# Designing a nanobody against sporulation protein YabP

The target is sporulation protein YabP from Coprobacillaceae, and the sequence used may be just one domain of it. The site is mostly a surface of strands, with neighbouring loops and a helical stretch near the C-terminus. Every structure and outcome here comes from computation, and no affinity is measured.

Target sequence: MENSIHFEQTPFHHIYLKDRKTLELTGVKNIESFDSLEFLIETTLGYLNIKGSNLSLIRLDQEKCEVSIKGQIDSLNYLAQKKETKNKESMFDKLLK

Starting nanobody: EVQLVESGGGVVQPGGSLRLSCAASGSITNINLMAWYRQAPGKQRELVALINRRGSTSSADSVKGRFTISRVNAKDTVYLQMNSLRPEDTALYYCYMKQRVGGGWASYWGQGTLVTVSS

A model of the two together, with the target as the first chain:
């Protein structure tokens, strides 16, 4: 293993959700933030917000850019890249803090 | 350049405890993620536990309730408290840190510290 800097070299992004309990992701650049109710994941196609309960990481493969999450999955939301025009705190703004 | 230095590995009997530590050389900013991985002989490297910059943690099912990841306030140091150790916990344990740099990420790995659990 070597220390390295990675820029835009991750594979294609796929989502596999089994029984709303196991979530497998490819094309993951980073896990920006997480707790038992929410994950914010930077993917090759944008930020993905995952909400649920009792969420935890099963696997985080830094070399293959893959993530496995378990728990009760309630929603998956790709966050808009454009700024909101309404006075509403976005999940993106909240989760990046 | 940042280097990670691990310590605290050793030989312990089943049911015993060890505390692993990992310190980054120098001062670095914007560390998004600190984690411990392990690799047993003949197996793939697996995530053990991680902690984000806000202090939220997650750990593998195989170590939940037994291992606790923590970090020292305002320092580039991460710990893994390992309790109720089992022979299947025998592995080389690696420290990992991920830093946000510009539009990308820098990954830092330690060299590993060996944990052996045997009677």
């Amino acid at each position: 293993m070597e220390n390295s800097i990675h820029f835009e070299q991750t594979p294609f992004h796929h989502i596999y959700l089994k029984d709303r309990k196991t979530l497998e992701l490819t094309g993951v650049k980073n896990i920006e933030s997480f707790d038992s109710l929410e994950f914010l994941i930077e993917t090759t196609l944008g930020y993905l917000n995952i909400k649920g309960s009792n969420l935890s990481l099963i696997r985080l493969d830094q070399e293959k850019c893959e993530v496995s999450i378990k728990g009760q999955i309630d929603s998956l939301n790709y966050l808009a890249q454009k700024k909101e025009t309404k006075n509403k705190e976005s999940m993106f703004d909240k989760l990046l803090k | 350049e940042v280097q990670l230095v691990e310590s605290g590995g050793g030989v312990v009997q089943p049911g015993g405890s060890l505390r692993l530590s990992c310190a980054a050389s120098g001062s670095i900013t914007n560390i998004n993620l600190m984690a411990w991985y392990r690799q047993a002989p003949g197996k793939q490297r697996e995530l053990v536990a991680l902690i984000n910059r806000r202090g939220s943690t997650s750990s593998a099912d195989s170590v939940k309730g037994r291992f606790t990841i923590s970090r020292v306030n305002a320092k580039d140091t991460v710990y893994l408290q390992m309790n109720s150790l089992r022979p299947e916990d025998t592995a080389l344990y690696y420290c990992y840190m991920k830093q946000r740099v510009g539009g990308g990420w820098a990954s830092y790995w330690g060299q590993g510290t060996l944990v052996t659990v045997s009677s």

Numbering runs sequentially along each chain, without an antibody scheme. On the target, one strand segment runs from Lys29 to Asp35 and another from Ser56 to Leu60, with Gln62 in a nearby loop. A script picks the changes, and each step is built on and compared with the best design so far, called the baseline. All changes are in the binder.

## CDR3 beside target Asn30

Step 1. With Trp105Glu, the binder likely ranks far below the baseline. The CDR3 tryptophan packs against target Asn30 and Glu32 and hydrogen-bonds to Glu42, whereas the variant finds no dependable binding position. Glutamate probably suits this spot poorly because it gives up the ring and brings negative charge to an acidic patch.

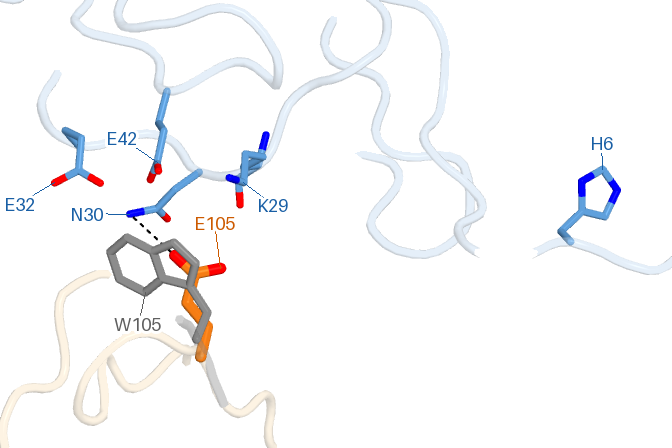
Trp105Glu near target Asn30, Glu32 and Glu42, with the old side chain gray, the new one orange and target residues blue. Here and below, any dashes link polar atoms that lie close in one sampled model; a bond that most other predictions lack is treated as absent in the text.

Step 2. Lys98Asn, also in CDR3, is predicted to strengthen binding. The lysine hydrogen-bonds to target Asn30, Gln62 and the Lys29 backbone, and packs on Asn30. Asparagine keeps only the Asn30 bond. Elsewhere, binder Leu33 settles against target Phe34, while binder Asn32 loses its bond to target Asn30. A short neutral amide may fit more easily than a long charged chain, though the contacts alone do not explain the gain. Asn98 joins the baseline.

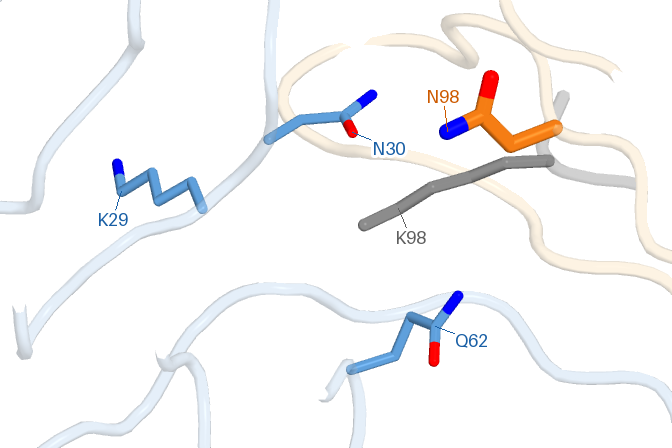
Lys98Asn with target Lys29, Asn30 and Gln62.

## CDR2 and the flanks of CDR3

Step 3. The change under evaluation is Asn52Lys/Arg53Glu/Ser107Thr/Tyr108Leu, and the result is a much looser predicted binder, with no reliable placement. In CDR2, Asn52 packs on target Phe34 and bonds to its backbone, and Arg53 bonds to the Leu96 backbone. The two CDR3 residues only graze the target's N-terminus. Disruption in CDR2 is the likelier cause, but no change is isolated.

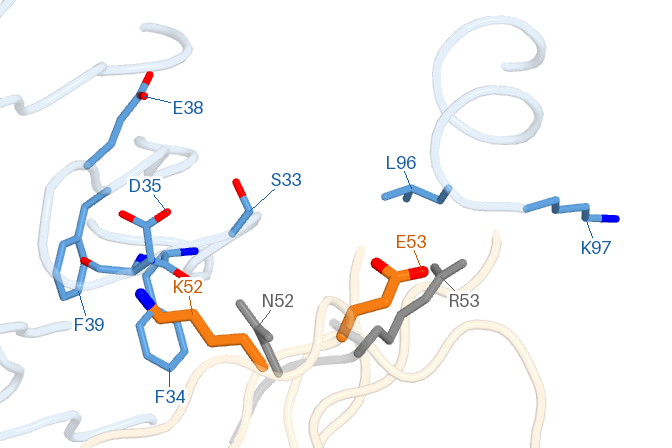
Asn52Lys/Arg53Glu laid onto the earlier pose, near target Phe34, Asp35, Leu96 and Lys97.

Step 4. With Ser107Met, the binder likely ranks alongside the baseline. Where serine brushes target Asn3 and Ser4, methionine packs on His6 and Gln62 and forms a main-chain hydrogen bond with Ser4. Binder Ser56 also gains a bond to the target Phe34 backbone. These additions bring no clear benefit, so Ser107 stays.

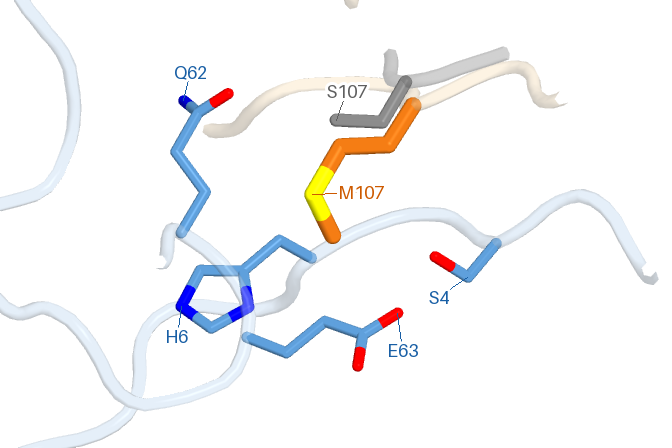
Ser107Met with target Ser4, His6 and Gln62.

Step 5. Arg100Leu in CDR3 greatly weakens predicted binding. The arginine forms a salt bridge with target Glu42, and without it the model cannot place the binder with confidence. Leucine offers neither charge nor hydrogen bonds, which suggests that this acidic patch needs a positive partner.

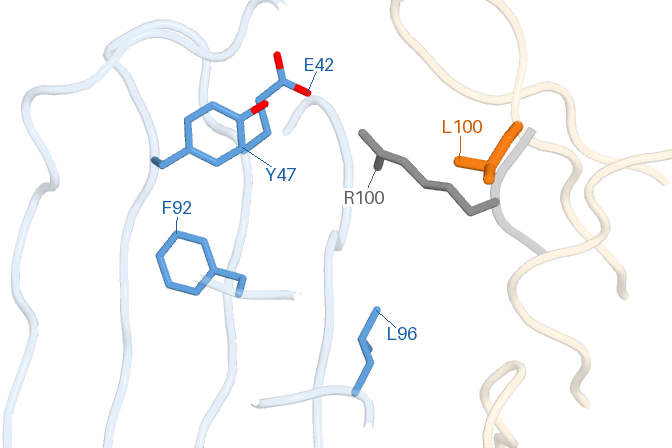
Arg100Leu with target Glu42, Tyr47, Phe92 and Leu96.

## CDR1 and CDR2 around target Phe34

Step 6. This step evaluates Leu33Phe/Thr57Ser/Ser58Ala/Ala106Thr, and the computed binder is far looser than the baseline, lacking a settled pose. Binder Leu33 in CDR1 rests on target Phe34, and binder Ser58 in CDR2 bonds to the target Leu57 backbone. Thr57 and Ala106 have little or no contact. The larger ring or the lost Ser58 hydroxyl could each be responsible.

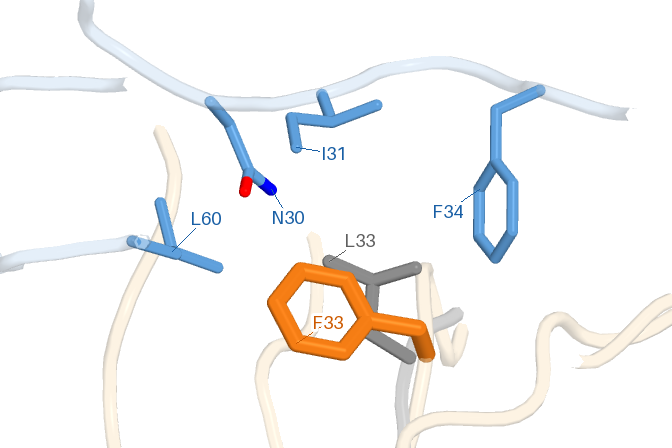
Leu33Phe laid onto the earlier pose, with target Asn30, Ile31, Phe34 and Leu60.

Step 7. With Asn30Ser in its CDR1, the binder likely ranks above the baseline. Neither side chain holds a steady contact with the target, so the interface offers no direct explanation. An effect on loop shape is possible. Ser30 is carried forward.

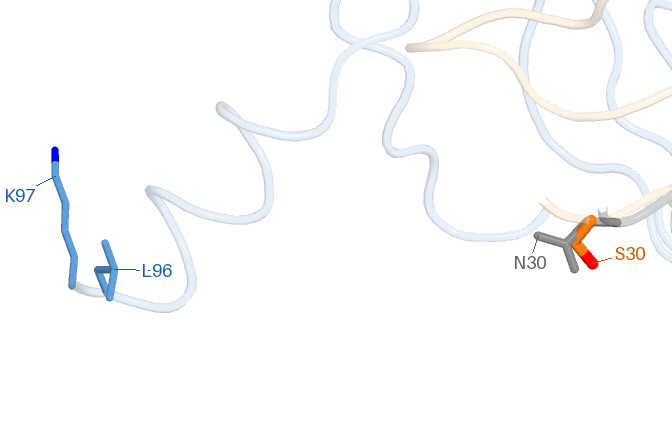
Binder change Asn30Ser with target Leu96 and Lys97.

Step 8. Asn52Pro/Ser58Ala/Val101Ile/Gly102Arg is expected to weaken binding sharply. No convincing complex emerges. Proline lacks the amide with which Asn52 can bond to the target Phe34 backbone, and alanine lacks the hydroxyl of Ser58, which sits against target Leu57. Val101 and Gly102 in CDR3 have no lasting contacts, so suspicion falls on the CDR2 pair, without proof.

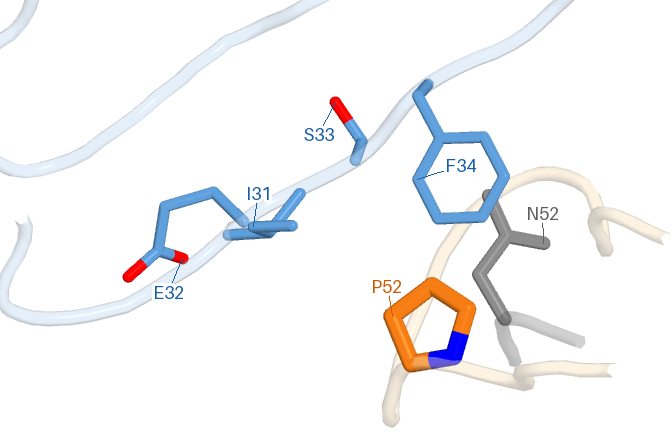
Asn52Pro with target Ile31, Glu32, Ser33 and Phe34.

Step 9. Here the change is Ser56Thr/Thr57Pro/Asn98Asp/Ser107Ala, which yields a much looser binder in the model. Binder Ser56 bonds to the target Phe34 backbone and packs on Phe34 and Asp35, while threonine retains only the Asp35 packing. Asp98 still bonds to target Asn30, and positions 57 and 107 remain marginal. Binder Leu50 and Tyr96 gain contacts, and Trp109 leaves target Gln62. The loosened hold on Phe34 may matter, as may the added charge or the proline.

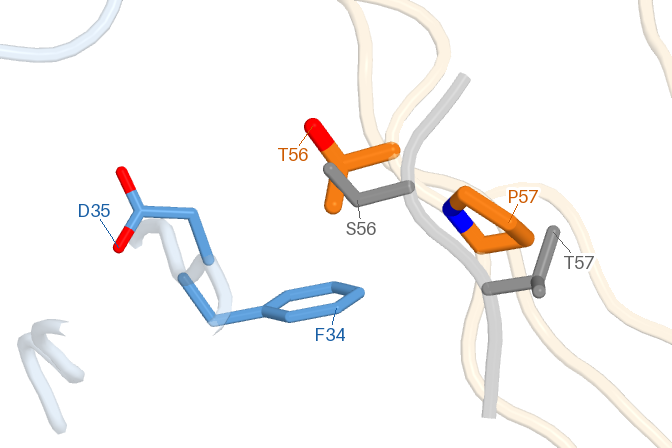
Ser56Thr/Thr57Pro with target Phe34 and Asp35.

Step 10. With Asn32Ala/Leu33Lys/Ser59Lys/Asn98Asp, the binder likely ranks far below the baseline. Its position on the target becomes uncertain. Of the replaced residues, only Asn98 makes a firm contact, its bond to target Asn30. Lys33 would put a charge near target Phe34 and Leu60, plausibly a poor match, but its effect cannot be separated from the others.

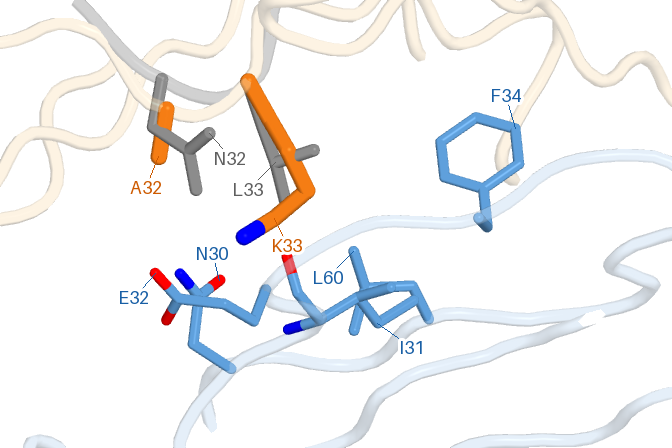
Asn32Ala/Leu33Lys laid onto the earlier pose, with target Asn30, Ile31, Glu32, Phe34 and Leu60.

## The surface from target Leu57 to Gln62

Step 11. Leu33Tyr/Gly104Asp strengthens predicted binding. Binder Leu33 by now only skims the target, whereas tyrosine packs on Leu60 and hydrogen-bonds to Gln62. Binder Leu47 and Leu50 gain packing on target Arg59 and Leu57, respectively, and binder Lys64 trades its closeness to the like-charged target Lys70 for a bond to target Ser56. Position 104 in CDR3 makes no steady contact either way. Tyrosine's ring and polar tip look well matched to this mixed surface, though the two changes are tested only together. Both enter the baseline.

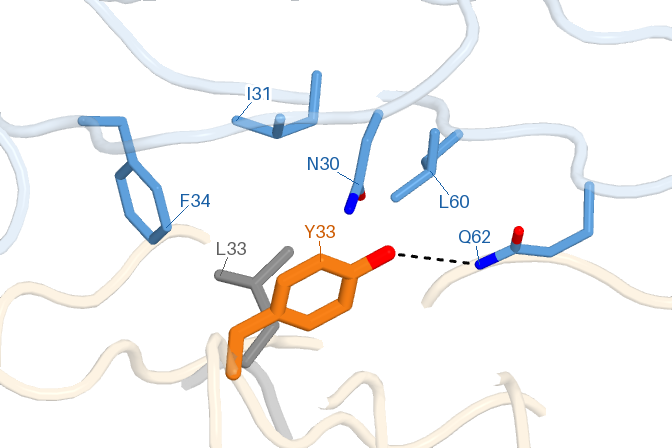
Leu33Tyr with target Phe34, Leu60 and Gln62.

Step 12. The evaluation turns to Leu50Tyr, which gives a far looser predicted binder. In CDR2, Leu50 packs against target Phe34 and Leu57, and the tyrosine variant has no trustworthy pose. This hydrophobic spot probably lacks room for a large ring with a polar end.

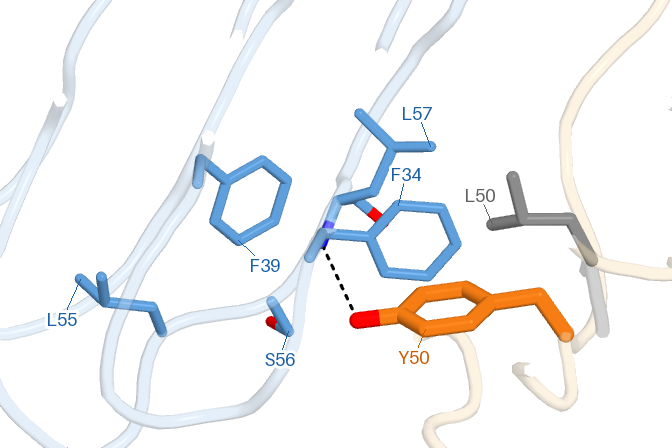
Leu50Tyr with target Phe34, Phe39, Leu55 and Leu57.

Step 13. With Ile28Val/Tyr33Asn, the binder likely ranks below the baseline. Position 28 in CDR1 has no steady contact before or after. Asn33 bonds to target Asn30 and the Ile31 backbone but gives up Leu60 and Gln62. Binder Leu50 picks up Leu60, yet binder Asn32, Leu47 and Lys64 lose contacts, and Lys64 again approaches target Lys70. The new bonds apparently do not replace what tyrosine supplies.

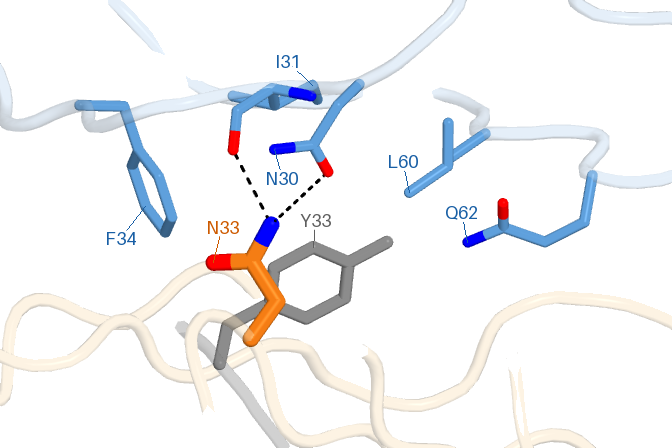
Tyr33Asn with target Asn30, Ile31, Leu60 and Gln62.

Step 14. Ser58Tyr/Trp105His is computed to weaken binding greatly. Tyr58 retains the contacts with target Leu57 and adds packing on Phe34, and His105 packs on target Asn30 as tryptophan does. However, binder Leu47, Leu50 and Ser56 lose packing on target Arg59, Leu57 and Asp35, respectively. The bulky tyrosine may push its neighbours away, although histidine could share the blame.

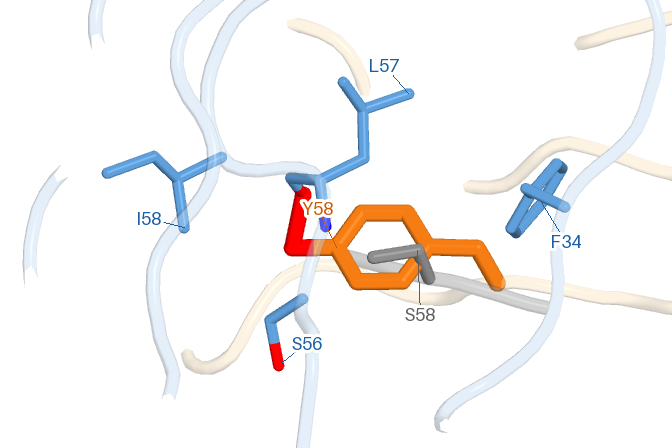
Ser58Tyr with target Phe34, Ser56, Leu57 and Ile58.

Step 15. Under evaluation is Asn32Leu/Asn52Ile, and the expected binding is much looser, with no well-defined complex. Binder Asn32 bonds to the target Ile31 backbone, and Asn52 to that of Phe34. Hydrocarbon side chains cannot make such bonds and would likely leave the strand's polar groups without partners.

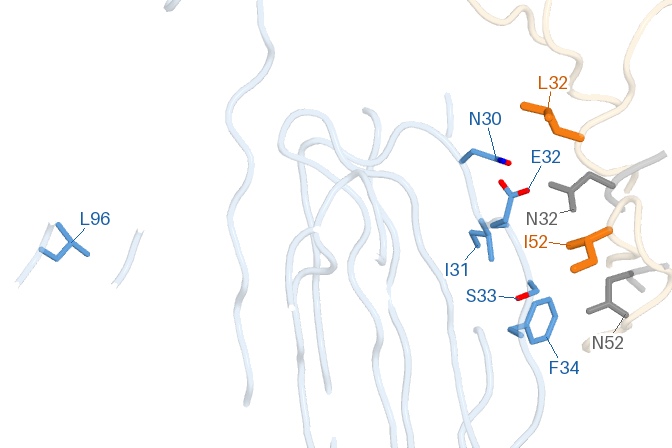
Asn32Leu/Asn52Ile with target Ile31, Glu32, Ser33 and Phe34.

## The three loops across both strand segments

Step 16. With Thr29Ser/Thr57Glu/Ser59Gly/Trp105Lys, the binder likely ranks above the baseline. Binder Gly59 forms a main-chain hydrogen bond with target Leu57, which serine only brushes. Lys105 keeps the packing on target Asn30 and adds a bond to the Lys29 backbone. Positions 29 and 57 contribute little contact, while binder Leu47 leaves target Leu57 and Lys64 loses its bond to target Ser56. Glycine may let the backbones approach, and lysine's charge may suit the nearby acids, but neither is isolated. The whole set is kept.

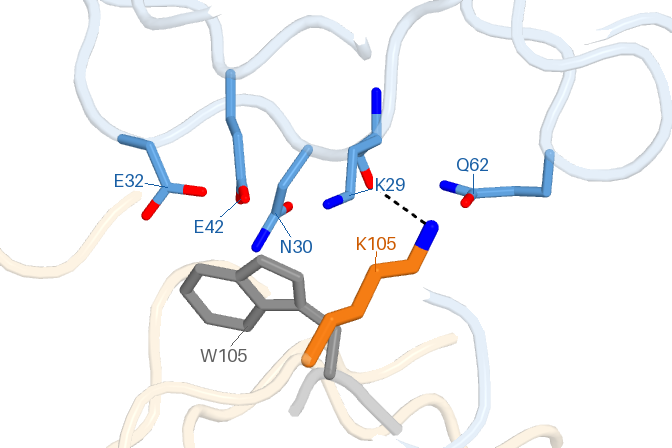
Trp105Lys with target Lys29, Asn30, Glu32 and Glu42.

Step 17. Tyr33Phe/Lys105Trp weakens modelled binding. Phenylalanine still packs on target Leu60 but has no hydroxyl for Gln62, and binder Tyr37 also loses its packing there. Trp105 exchanges the target Lys29 bond for contacts with Glu32 and Glu42, and binder Leu47 regains target Leu57. The loss at Gln62 or at Lys29 could account for the decline.

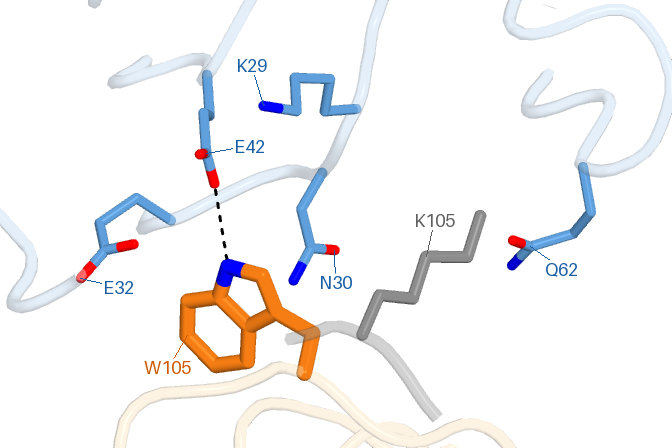
Lys105Trp with target Lys29, Asn30, Glu32 and Glu42.

Step 18. The change evaluated is Ser30Asn/Arg54Gly/Gly59Ser/Lys105Trp, and it produces a far looser predicted binder in a shifted pose. Arg54 in CDR2 forms a salt bridge with target Asp35, packs on Leu96 and Lys97, and bonds to the Lys97 backbone. Glycine keeps none of this. Ser59 loses the main-chain bond to target Leu57, Trp105 has no steady contact, and binder position 30 still has none. Binder Tyr37, Leu47 and Ser56 also lose contacts, so the damage appears widely spread.

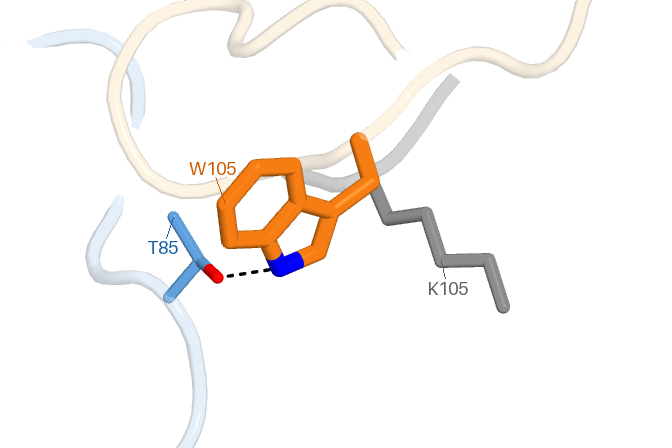
Lys105Trp with target Thr85, the old binder laid onto the new pose.

Step 19. With Ser29Thr/Tyr33Arg/Arg54Gly/Gly59Ser, the binder likely ranks far below the baseline. No dependable pose is found. Binder Ser29 has no steady contact, but the other replaced residues hold target Leu60 and Gln62, Asp35 and the C-terminus, and the Leu57 backbone. Disturbing them together probably removes too much support.

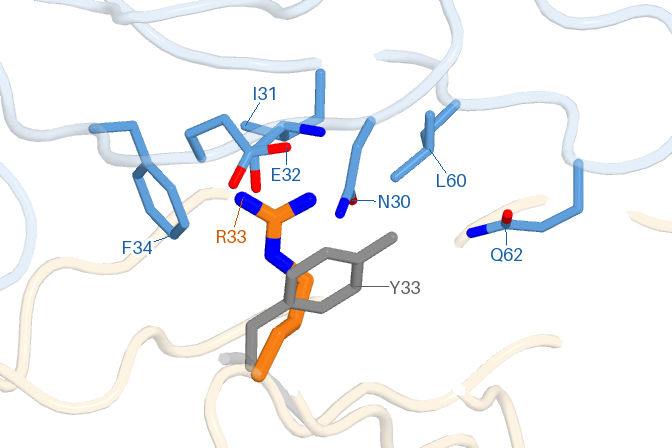
Tyr33Arg laid onto the earlier pose, with target Asn30, Phe34, Leu60 and Gln62.

## The whole interface

The best design is the one from step 16, with a confidently predicted interface and a rank far above the start. It carries Thr29Ser/Asn30Ser/Leu33Tyr/Thr57Glu/Ser59Gly/Lys98Asn/Gly104Asp/Trp105Lys.

Final nanobody: EVQLVESGGGVVQPGGSLRLSCAASGSISSINYMAWYRQAPGKQRELVALINRRGSESGADSVKGRFTISRVNAKDTVYLQMNSLRPEDTALYYCYMNQRVGGDKASYWGQGTLVTVSS

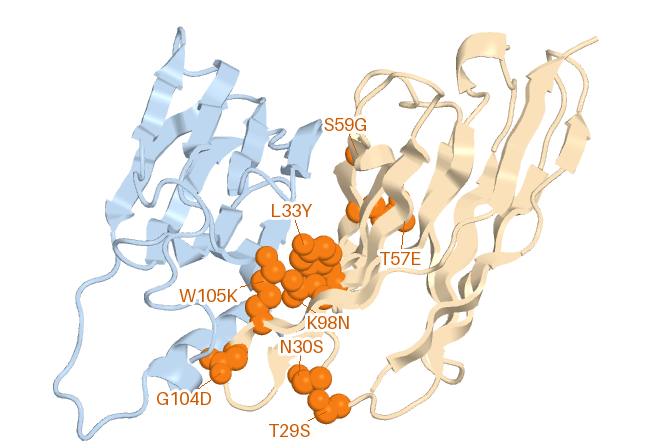
The final complex, with the target pale blue, the binder pale orange and side chains that differ from the start as orange spheres.

The predictions favor small polar residues along the target's strands: binder Asn32 at Ile31, Asn52 and Ser56 at Phe34, Ser58 and Gly59 at Leu57, and Asn98 at Asn30. They favor a compact hydrophobe, binder Leu50, against target Phe34 and Leu57, and a hydroxyl-bearing ring, Tyr33, spanning target Leu60 and Gln62. Binder Tyr37, Tyr96 and Trp109 also surround Gln62.

Favored charges complement the target. Binder Arg54 pairs with target Asp35, binder Asp61 with Lys70, and binder Arg100, in the final model, with Glu32 while packing on Phe92 and Leu96. Binder Lys105 reaches the target Lys29 backbone.

The clearest things to avoid, each tested alone, are glutamate at binder position 105, leucine at 100 and tyrosine at 50. Combined changes also argue, less directly, against replacing Asn52, Arg54 or Ser58. Extra contacts are not enough in themselves, and the predictions favor keeping the backbone hydrogen bonds, charge pairs and snug packing together.